Side-chain swaps in an antibody Fv designed against bacterial MafB

Target sequence: MPEKTVVNQPVGLGSTGRTIPNNLNEKLAMEQALSNPAVGRSLDIPMTDSRWPASDGWVKMSQNINGIEIHYLRNTNTGAVDDFKFK

Starting heavy (HC) and light (LC) variable domains, each numbered sequentially: VH: QVQLVQSGPEVKKPGASVKVSCKASGYTFTSYAISWVRQAPGQGLEWLGWIIPSNGVRNYAQKFQGRVTMTTDTSTSTASMELRSLRSDDTAVYYCARDPLGLLLALLLGDPDFIDPWGQGTLVTVSS VL: DIQMTQSPVSLSASVGDRVTITCRASQSILDSLNWYQQKPGRAPKLLIYYADNLATGGPSRFSGRGSETEFSLTISSLQPEDFATYYCQQSLGLISTFGQGTKLEIK

A model of the two together, with the target as the first chain:
């Protein structure tokens, strides 16, 4: 069985999109998404980036905060998150 | 009352790894990120990355991508930074600090006690 | 990466002088700029956060100004204990950077 009790998976592999906010609303939205990624929804979009293989449990995630769309990745086996970006 | 206490100095040879730990107290550990900054002798501050203890989100400076790993243990309120494949120019004092990631939110909520919690620094010397 | 350039690199001034140190960002960082003071052998200490907010316990003679790409730290009446190196730091996105530092020496 996969072990999910302690997650020290190596993450921080980079971002595939824009991470620099253009304004205060975007800055606040990213702060919120980073602090609580668990409330996001999964997207039915295949993983194609070898840095985050689907075979390891990576799926695409989304949050919309005050009209700001933020995408990221979540590992369903470990709970790790990575690749935060604006859309 | 907020404190970050770091592990003691390290002497390493080139090619080795080092792990520096940082124990937090006096605040809710999972509510703030921890950043790591180093300072080579006589040089300025260099940011390495940050980690959010509550969810493990982390980002590293490009210069250290692939060589650094940051972790946390929320049960002991401890952050750790491991730097691998050490070179002589990695000789520096390594600091942990409570990351200002939430500074904008704290400012908007009117938090009156904004304290600068840096650890005391950990000298890592890399020499043959 | 967003580059932060401080000016001057060093300066000497007398007690009582008004001193201004500047920091320029290579692109807009909104107001996401901090100032730190570091005395020799000590960890840096936060002075100013989010461009113009004085940190708790900071002396009122310190003030920050600026937005977007141009920022400054001003000491209104220099005191002997202000001998230190000052750093700006941007934290706009997910990656942070420091300026190279400004060493302030008291004449």
């Amino acid at each position: 069985m996969p072990e999910k009790t302690v997650v020290n998976q190596p993450v921080g592999l980079g971002s595939t999109g824009r991470t620099i906010p253009n304004n205060l609303n975007e800055k606040l939205a990213m702060e919120q998404a980073l602090s609580n990624p668990a409330v996001g929804r999964s997207l039915d979009i295949p993983m194609t980036d070898s840095r985050w293989p689907a075979s390891d449990g990576w799926v695409k995630m989304s949050q919309n905060i005050n009209g700001i769309e933020i995408h990221y990745l979540r590992n369903t086996n470990t709970g790790a998150v990575d690749d935060f970006k604006f859309k | 009352q907020v404190q970050l206490v770091q592990s003691g100095p390290e002497v390493k040879k080139p090619g080795a790894s080092v792990k520096v730990s940082c124990k937090a107290s006096g605040y809710t550990f999972t509510s703030y990120a921890i950043s790591w900054v180093r300072q080579a002798p006589g040089q300025g501050l260099e940011w390495l990355g940050w980690i959010i203890p509550s969810n493990g989100v982390r980002n590293y400076a490009q210069k250290f991508q692939g060589r650094v790993t940051m972790t946390t243990d929320t049960s002991t309120s401890t952050a750790s930074m491991e730097l691998r494949s050490l070179r002589s120019d990695d000789t520096a004092v390594y600091y942990c600090a409570r990351d200002p990631l939430g500074l904008l939110l704290a400012l908007l909520l009117g938090d009156p006690d904004f304290i600068d919690p840096w650890g005391q620094g950990t000298l890592v010397t890399v020499s043959s | 990466d967003i580059q932060m350039t401080q000016s001057p690199v060093s300066l000497s001034a007398s007690v009582g002088d008004r001193v201004t140190i500047t920091c320029r960002a290579s692109q807009s960082i909104l107001d996401s700029l901090n100032w730190y003071q570091q005395k020799p052998g000590r960890a840096p200490k936060l002075l100013i956060y989010y461009a113009d907010n004085l940190a708790t316990g900071g002396p009122s003679r310190f003030s920050g100004r600026g937005s977007e790409t141009e920022f400054s730290l001003t000491i209104s009446s220099l005191q002997p204990e202000d001998f230190a190196t000052y750093y700006c730091q941007q934290s706009l996105g997910l990656i942070s950077t420091f300026g190279q530092g400004t060493k302030l020496e008291i004449k």

All structures and binding outcomes described here are computational predictions, not measurements.

1. The first variant combines HC I52V in CDR-H2 with LC G93A in CDR-L3. HC I52 rests against MafB L34, while LC G93 grazes target loop residues T19 and P21 and helical K27. Predicted affinity falls sharply, and no reliable complex emerges. Valine may cover the target leucine less well, or alanine's methyl may crowd the loop.

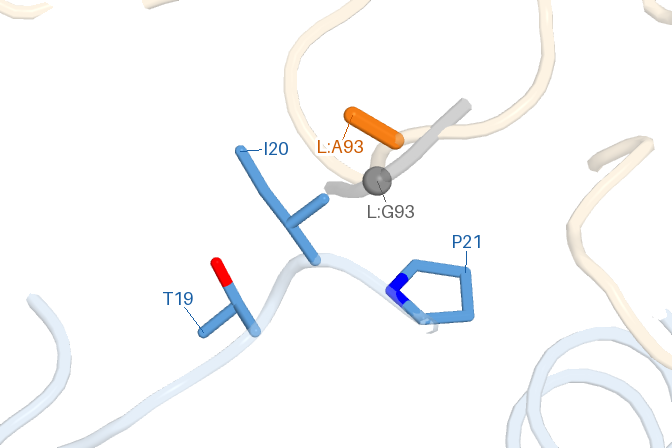
LC G93A overlaid on the earlier pose near MafB T19, I20 and P21, with the old side chain gray, the new one orange and target residues blue. These views use one predicted model apiece and draw its polar contacts as dashes; some don't hold up in repeat predictions, and the text doesn't count them.

2. LC S91N and LC G93S both alter CDR-L3, where S91 makes a backbone hydrogen bond with MafB K27 and G93 lies lightly against the target. The predicted loss is large, again without a dependable pose. Both swaps add bulk, which this closely fitted loop may be unable to accommodate.

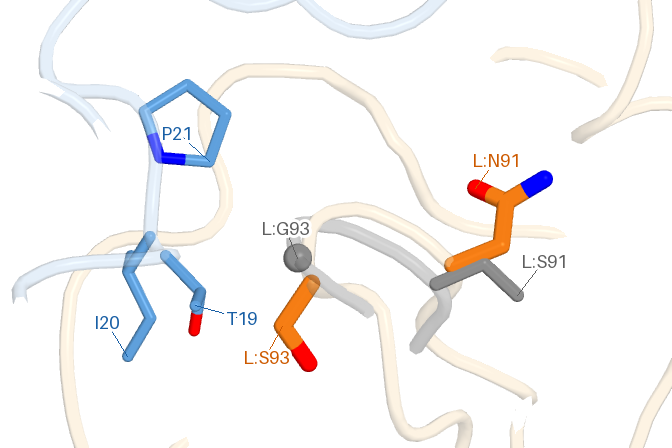
LC S91N and G93S beside MafB T19, I20 and P21.

3. HC L101Y replaces a CDR-H3 leucine lying against MafB L34, and LC Y50F removes the hydroxyl from a CDR-L2 tyrosine that brushes MafB L24. Predicted binding is improved, and this variant becomes the current lead. HC Y101 reaches MafB S35 as well as L34, LC F50 grazes L24 and K27, and LC L30 gains contact with L24. Broader coverage of the helical surface may account for the gain, though neither swap is isolated.

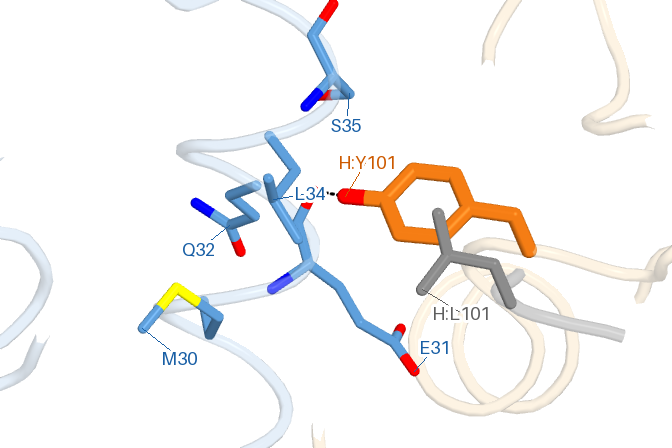
HC L101Y with MafB E31, L34 and S35.

4. HC G102K and HC L104K place lysines in CDR-H3. G102 skims MafB E31, whereas L104 lies across MafB L24, K27 and L28 and makes a backbone hydrogen bond with E31. The pair is expected to hurt considerably. Neither lysine holds a steady target contact, and neighboring HC L105 loses its own bond to E31. The nearby glutamate evidently offers too little to offset the lost packing.

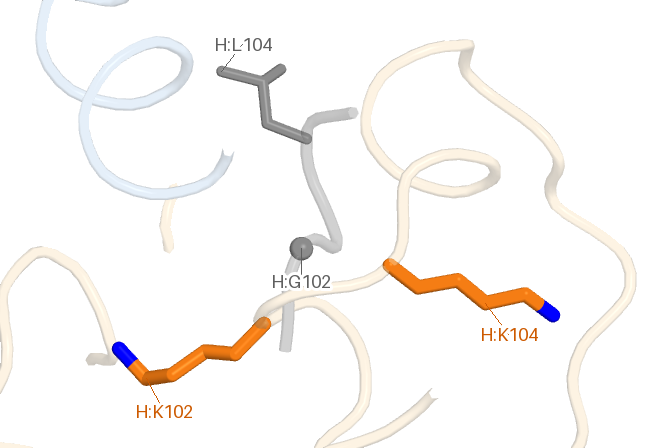
HC G102K and L104K, with the old binder overlaid on the new pose.

5. In CDR-H3, HC Y101F alters the residue touching MafB L34 and S35, and HC L103I one that only brushes MafB E31. Predicted binding is greatly reduced, and the Fv cannot be placed with confidence. The earlier contacts do not explain so large an effect from such conservative swaps.

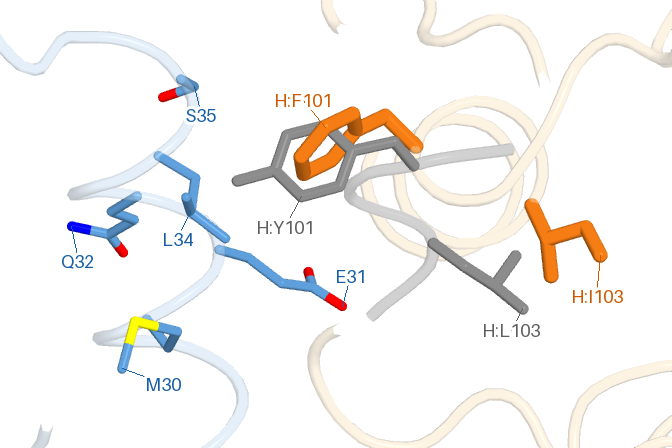
HC Y101F and L103I on the earlier pose, near MafB E31, L34 and S35.

6. HC I52N and HC Y101S put polar groups at two positions facing MafB L34, which I52 now touches lightly and Y101 more fully. The result is a large predicted loss with no trustworthy pose. Asparagine and serine probably make poor partners for the target's nonpolar leucine.

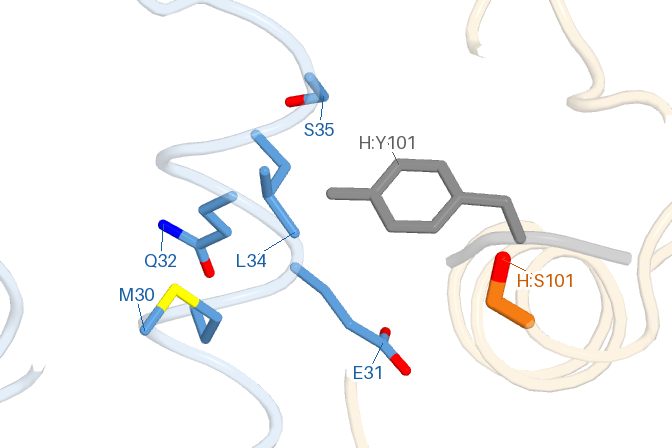
HC Y101S on the earlier pose, near MafB L34 and S35.

7. HC Y101F is next paired with LC L94V, which shortens a CDR-L3 leucine contacting MafB T19 and L34. Predicted affinity drops steeply. The Fv binds in a different modelled pose, with HC F101 against MafB K27 and LC V94 against MafB L24. Both positions have left MafB L34, suggesting that their packing there helped orient the antibody.

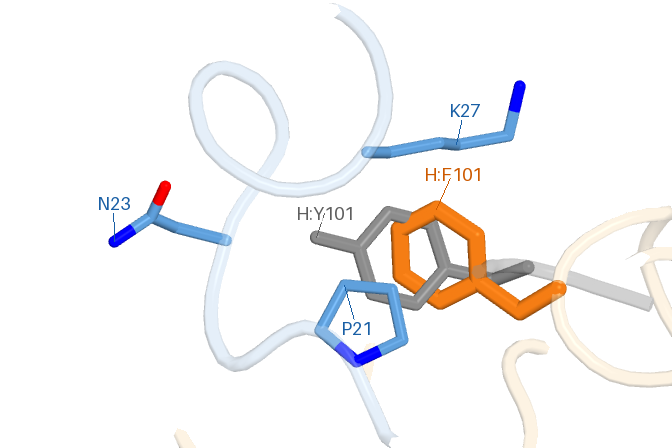
HC Y101F near MafB P21, N23 and K27, with the old binder overlaid on the new pose.

8. HC N55R and HC R58K modify CDR-H2. N55 hydrogen-bonds to the backbone of MafB L34 and meets P37, while R58 leans on MafB V11. These swaps are expected to hurt severely, and no convincing complex forms. Arginine may be too long to reproduce the asparagine's bond, although the lysine could also contribute.

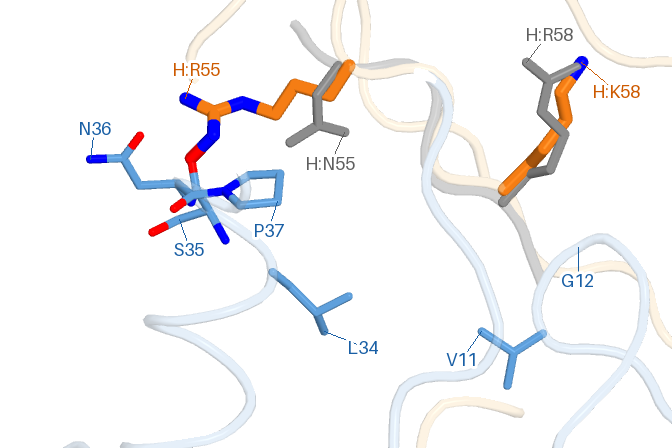
HC N55R and R58K with MafB V11, L34 and P37.

9. LC F50A removes a ring that grazes MafB L24 and K27, and LC G93S adds a side chain beside MafB T19, I20 and P21. Predicted binding is much reduced. The pose shifts, LC A50 has no lasting contact, LC S93 only brushes MafB I20, and HC L104 leaves MafB L24 and K27. Every variant replacing LC G93 has fared badly, hinting at a need for glycine's compactness or flexibility, though each carried a second swap.

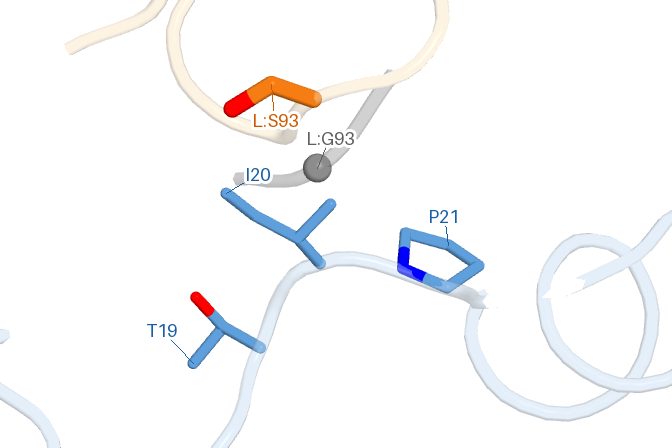
LC G93S beside MafB T19, I20 and P21.

10. HC Y101L restores the original leucine in place of the tyrosine on MafB L34 and S35, while HC G102L enlarges the glycine skimming MafB E31. Predicted affinity rises, making this the current lead, with LC F50 retained. HC L101 keeps the L34 contact, and HC L102 settles against E31. HC L105 gains contacts with MafB E31 and Q32, and HC N55 bonds to the backbone of MafB S35. The new leucine at 102 plausibly fills space along the glutamate's aliphatic stem, seating CDR-H3 more snugly.

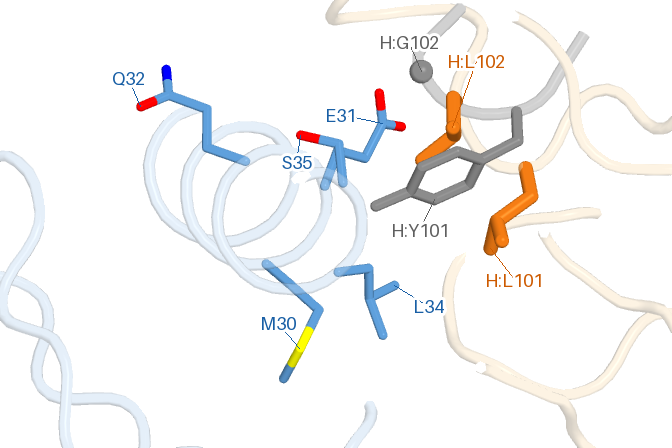
HC Y101L and G102L with MafB E31, Q32, L34 and S35.

11. HC L102Y and HC L103H introduce rings at positions that respectively press on and graze MafB E31. A predicted loss follows. HC Y102 spreads over MafB E31, L34 and S35, and HC H103 remains peripheral, but HC N55 loses its bond to S35 and LC L30 leaves MafB N22. The tyrosine's wider reach may come at the cost of its neighbors' fit.

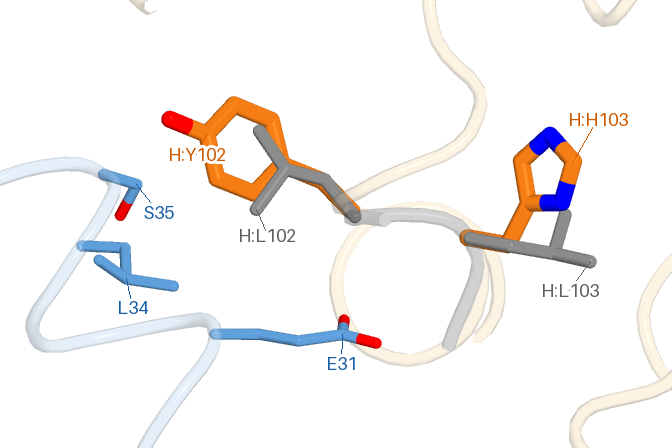
HC L102Y and L103H with MafB E31, L34 and S35.

12. HC L102G removes the side chain resting on MafB E31, and HC L108E puts an acid in place of a CDR-H3 leucine on MafB L28. Predicted affinity falls substantially. HC G102 makes a backbone hydrogen bond with E31, and HC E108 still meets L28. Lost packing and a charge held against a nonpolar leucine are both plausible causes.

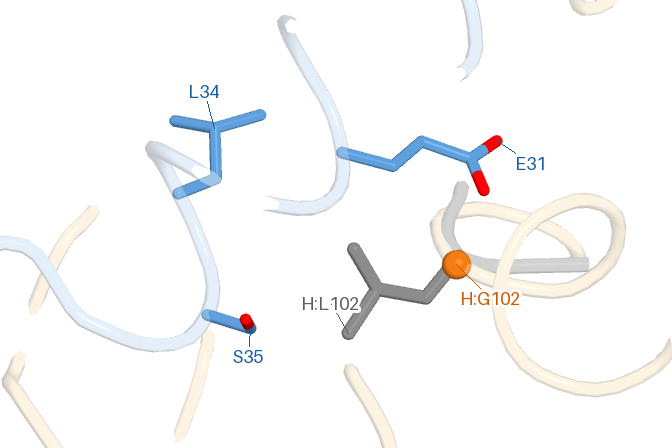
HC L102G near MafB E31, L34 and S35.

13. HC L101I and HC L108I change the branching of leucines touching MafB L34 and L28, respectively. Predicted binding is essentially unchanged, so the current lead stands. Both isoleucines keep those partners, and HC L103 adds a backbone hydrogen bond with MafB E31. Similar size and hydrophobicity appear sufficient at these two sites.

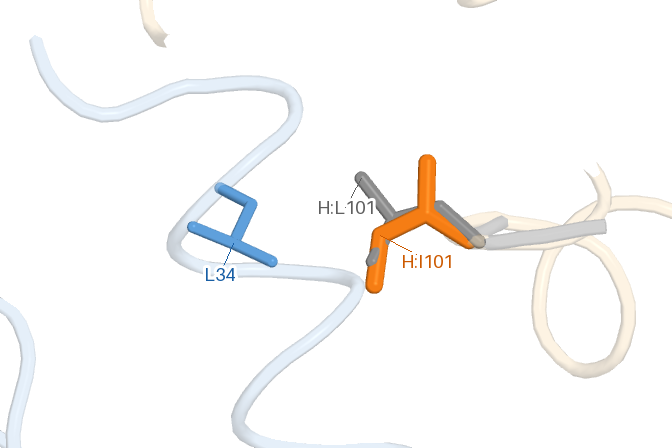
HC L101I beside MafB L34.

14. HC V57F enlarges a CDR-H2 valine lying on MafB V81 and F84, and LC L30K replaces a CDR-L1 leucine spanning MafB N22, N23 and L24. The predicted loss is large. HC F57 additionally reaches MafB L34, but HC L101 loses that contact and HC N55 its bond to MafB S35. LC K30 merely brushes MafB N22. The ring may crowd its neighbors, while lysine seems a poor replacement for leucine's nonpolar surface.

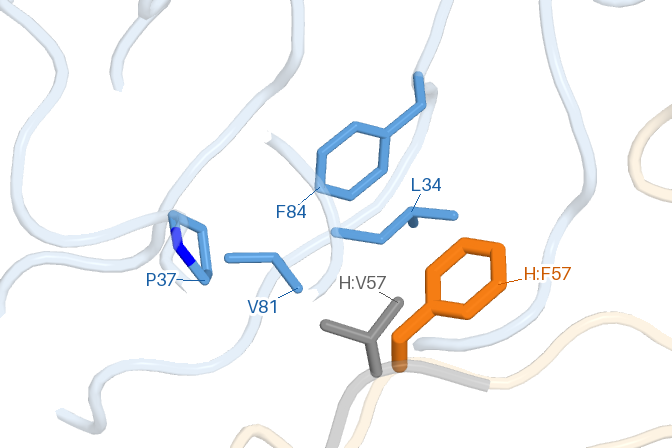
HC V57F with MafB L34, P37, V81 and F84.

15. HC L103W enlarges the residue grazing MafB E31, and HC L104R replaces the leucine across MafB L24, K27 and L28. Predicted affinity stays about level, and neither swap is kept. HC W103 remains marginal, while HC R104 retains L24, K27 and the backbone bond with E31. HC W50 and L105 lose some packing. Arginine's long stem may partly substitute for leucine, so a positive charge is not excluded here.

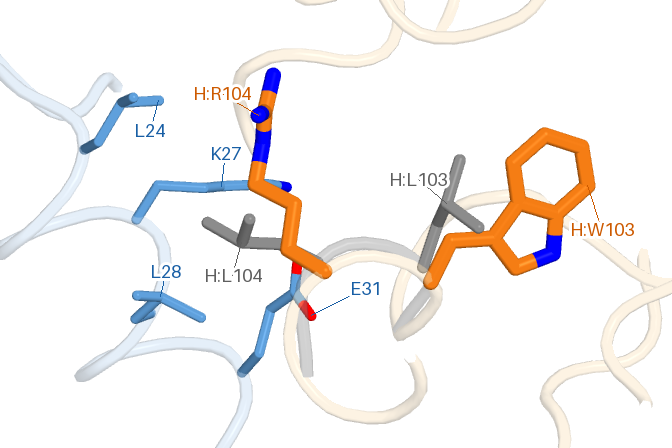
HC L103W and L104R with MafB L24, K27, L28 and E31.

The best design is variant 10, which differs from the start only by HC G102L and LC Y50F. Its interface is confidently modelled, and its predicted binding is greatly improved.

Final sequence: VH: QVQLVQSGPEVKKPGASVKVSCKASGYTFTSYAISWVRQAPGQGLEWLGWIIPSNGVRNYAQKFQGRVTMTTDTSTSTASMELRSLRSDDTAVYYCARDPLLLLLALLLGDPDFIDPWGQGTLVTVSS VL: DIQMTQSPVSLSASVGDRVTITCRASQSILDSLNWYQQKPGRAPKLLIYFADNLATGGPSRFSGRGSETEFSLTISSLQPEDFATYYCQQSLGLISTFGQGTKLEIK

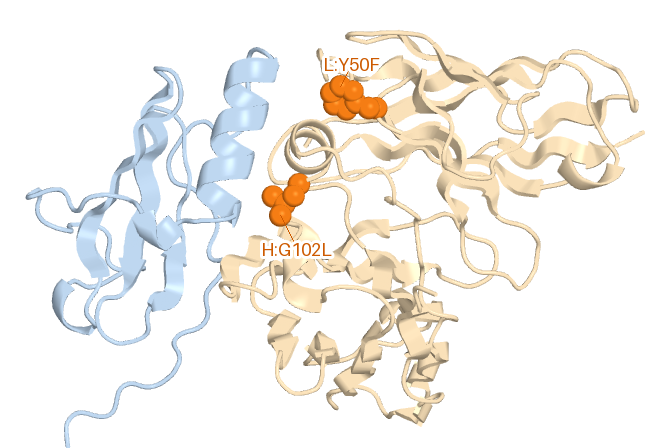
The final complex, with MafB pale blue, the Fv pale orange and side chains differing from the start as orange spheres.

The predictions favor largely nonpolar coverage of MafB's helical surface. MafB L34 is met by HC W50, I52 and L101, and MafB L24 and L28 by HC L104, L105 and L108 together with LC L30 and F50. Leucine is preferred at HC 102, against MafB E31. Isoleucine is tolerated at HC 101 and 108, as is the pairing of tryptophan at HC 103 with arginine at 104.

Around this core, the models favor keeping HC N55 for bonds to the backbone of MafB L34 and S35, a compact HC V57 on MafB V81 and F84, and CDR-L3 intact from LC S91 to L94 against MafB T19 to P21 and K27. Because swaps came in pairs, the cautions are provisional: avoid side chains at LC 93, small polar residues facing MafB L34, rings at HC 57 or 102, lysines at HC 102, HC 104 or LC 30, and an acid against MafB L28.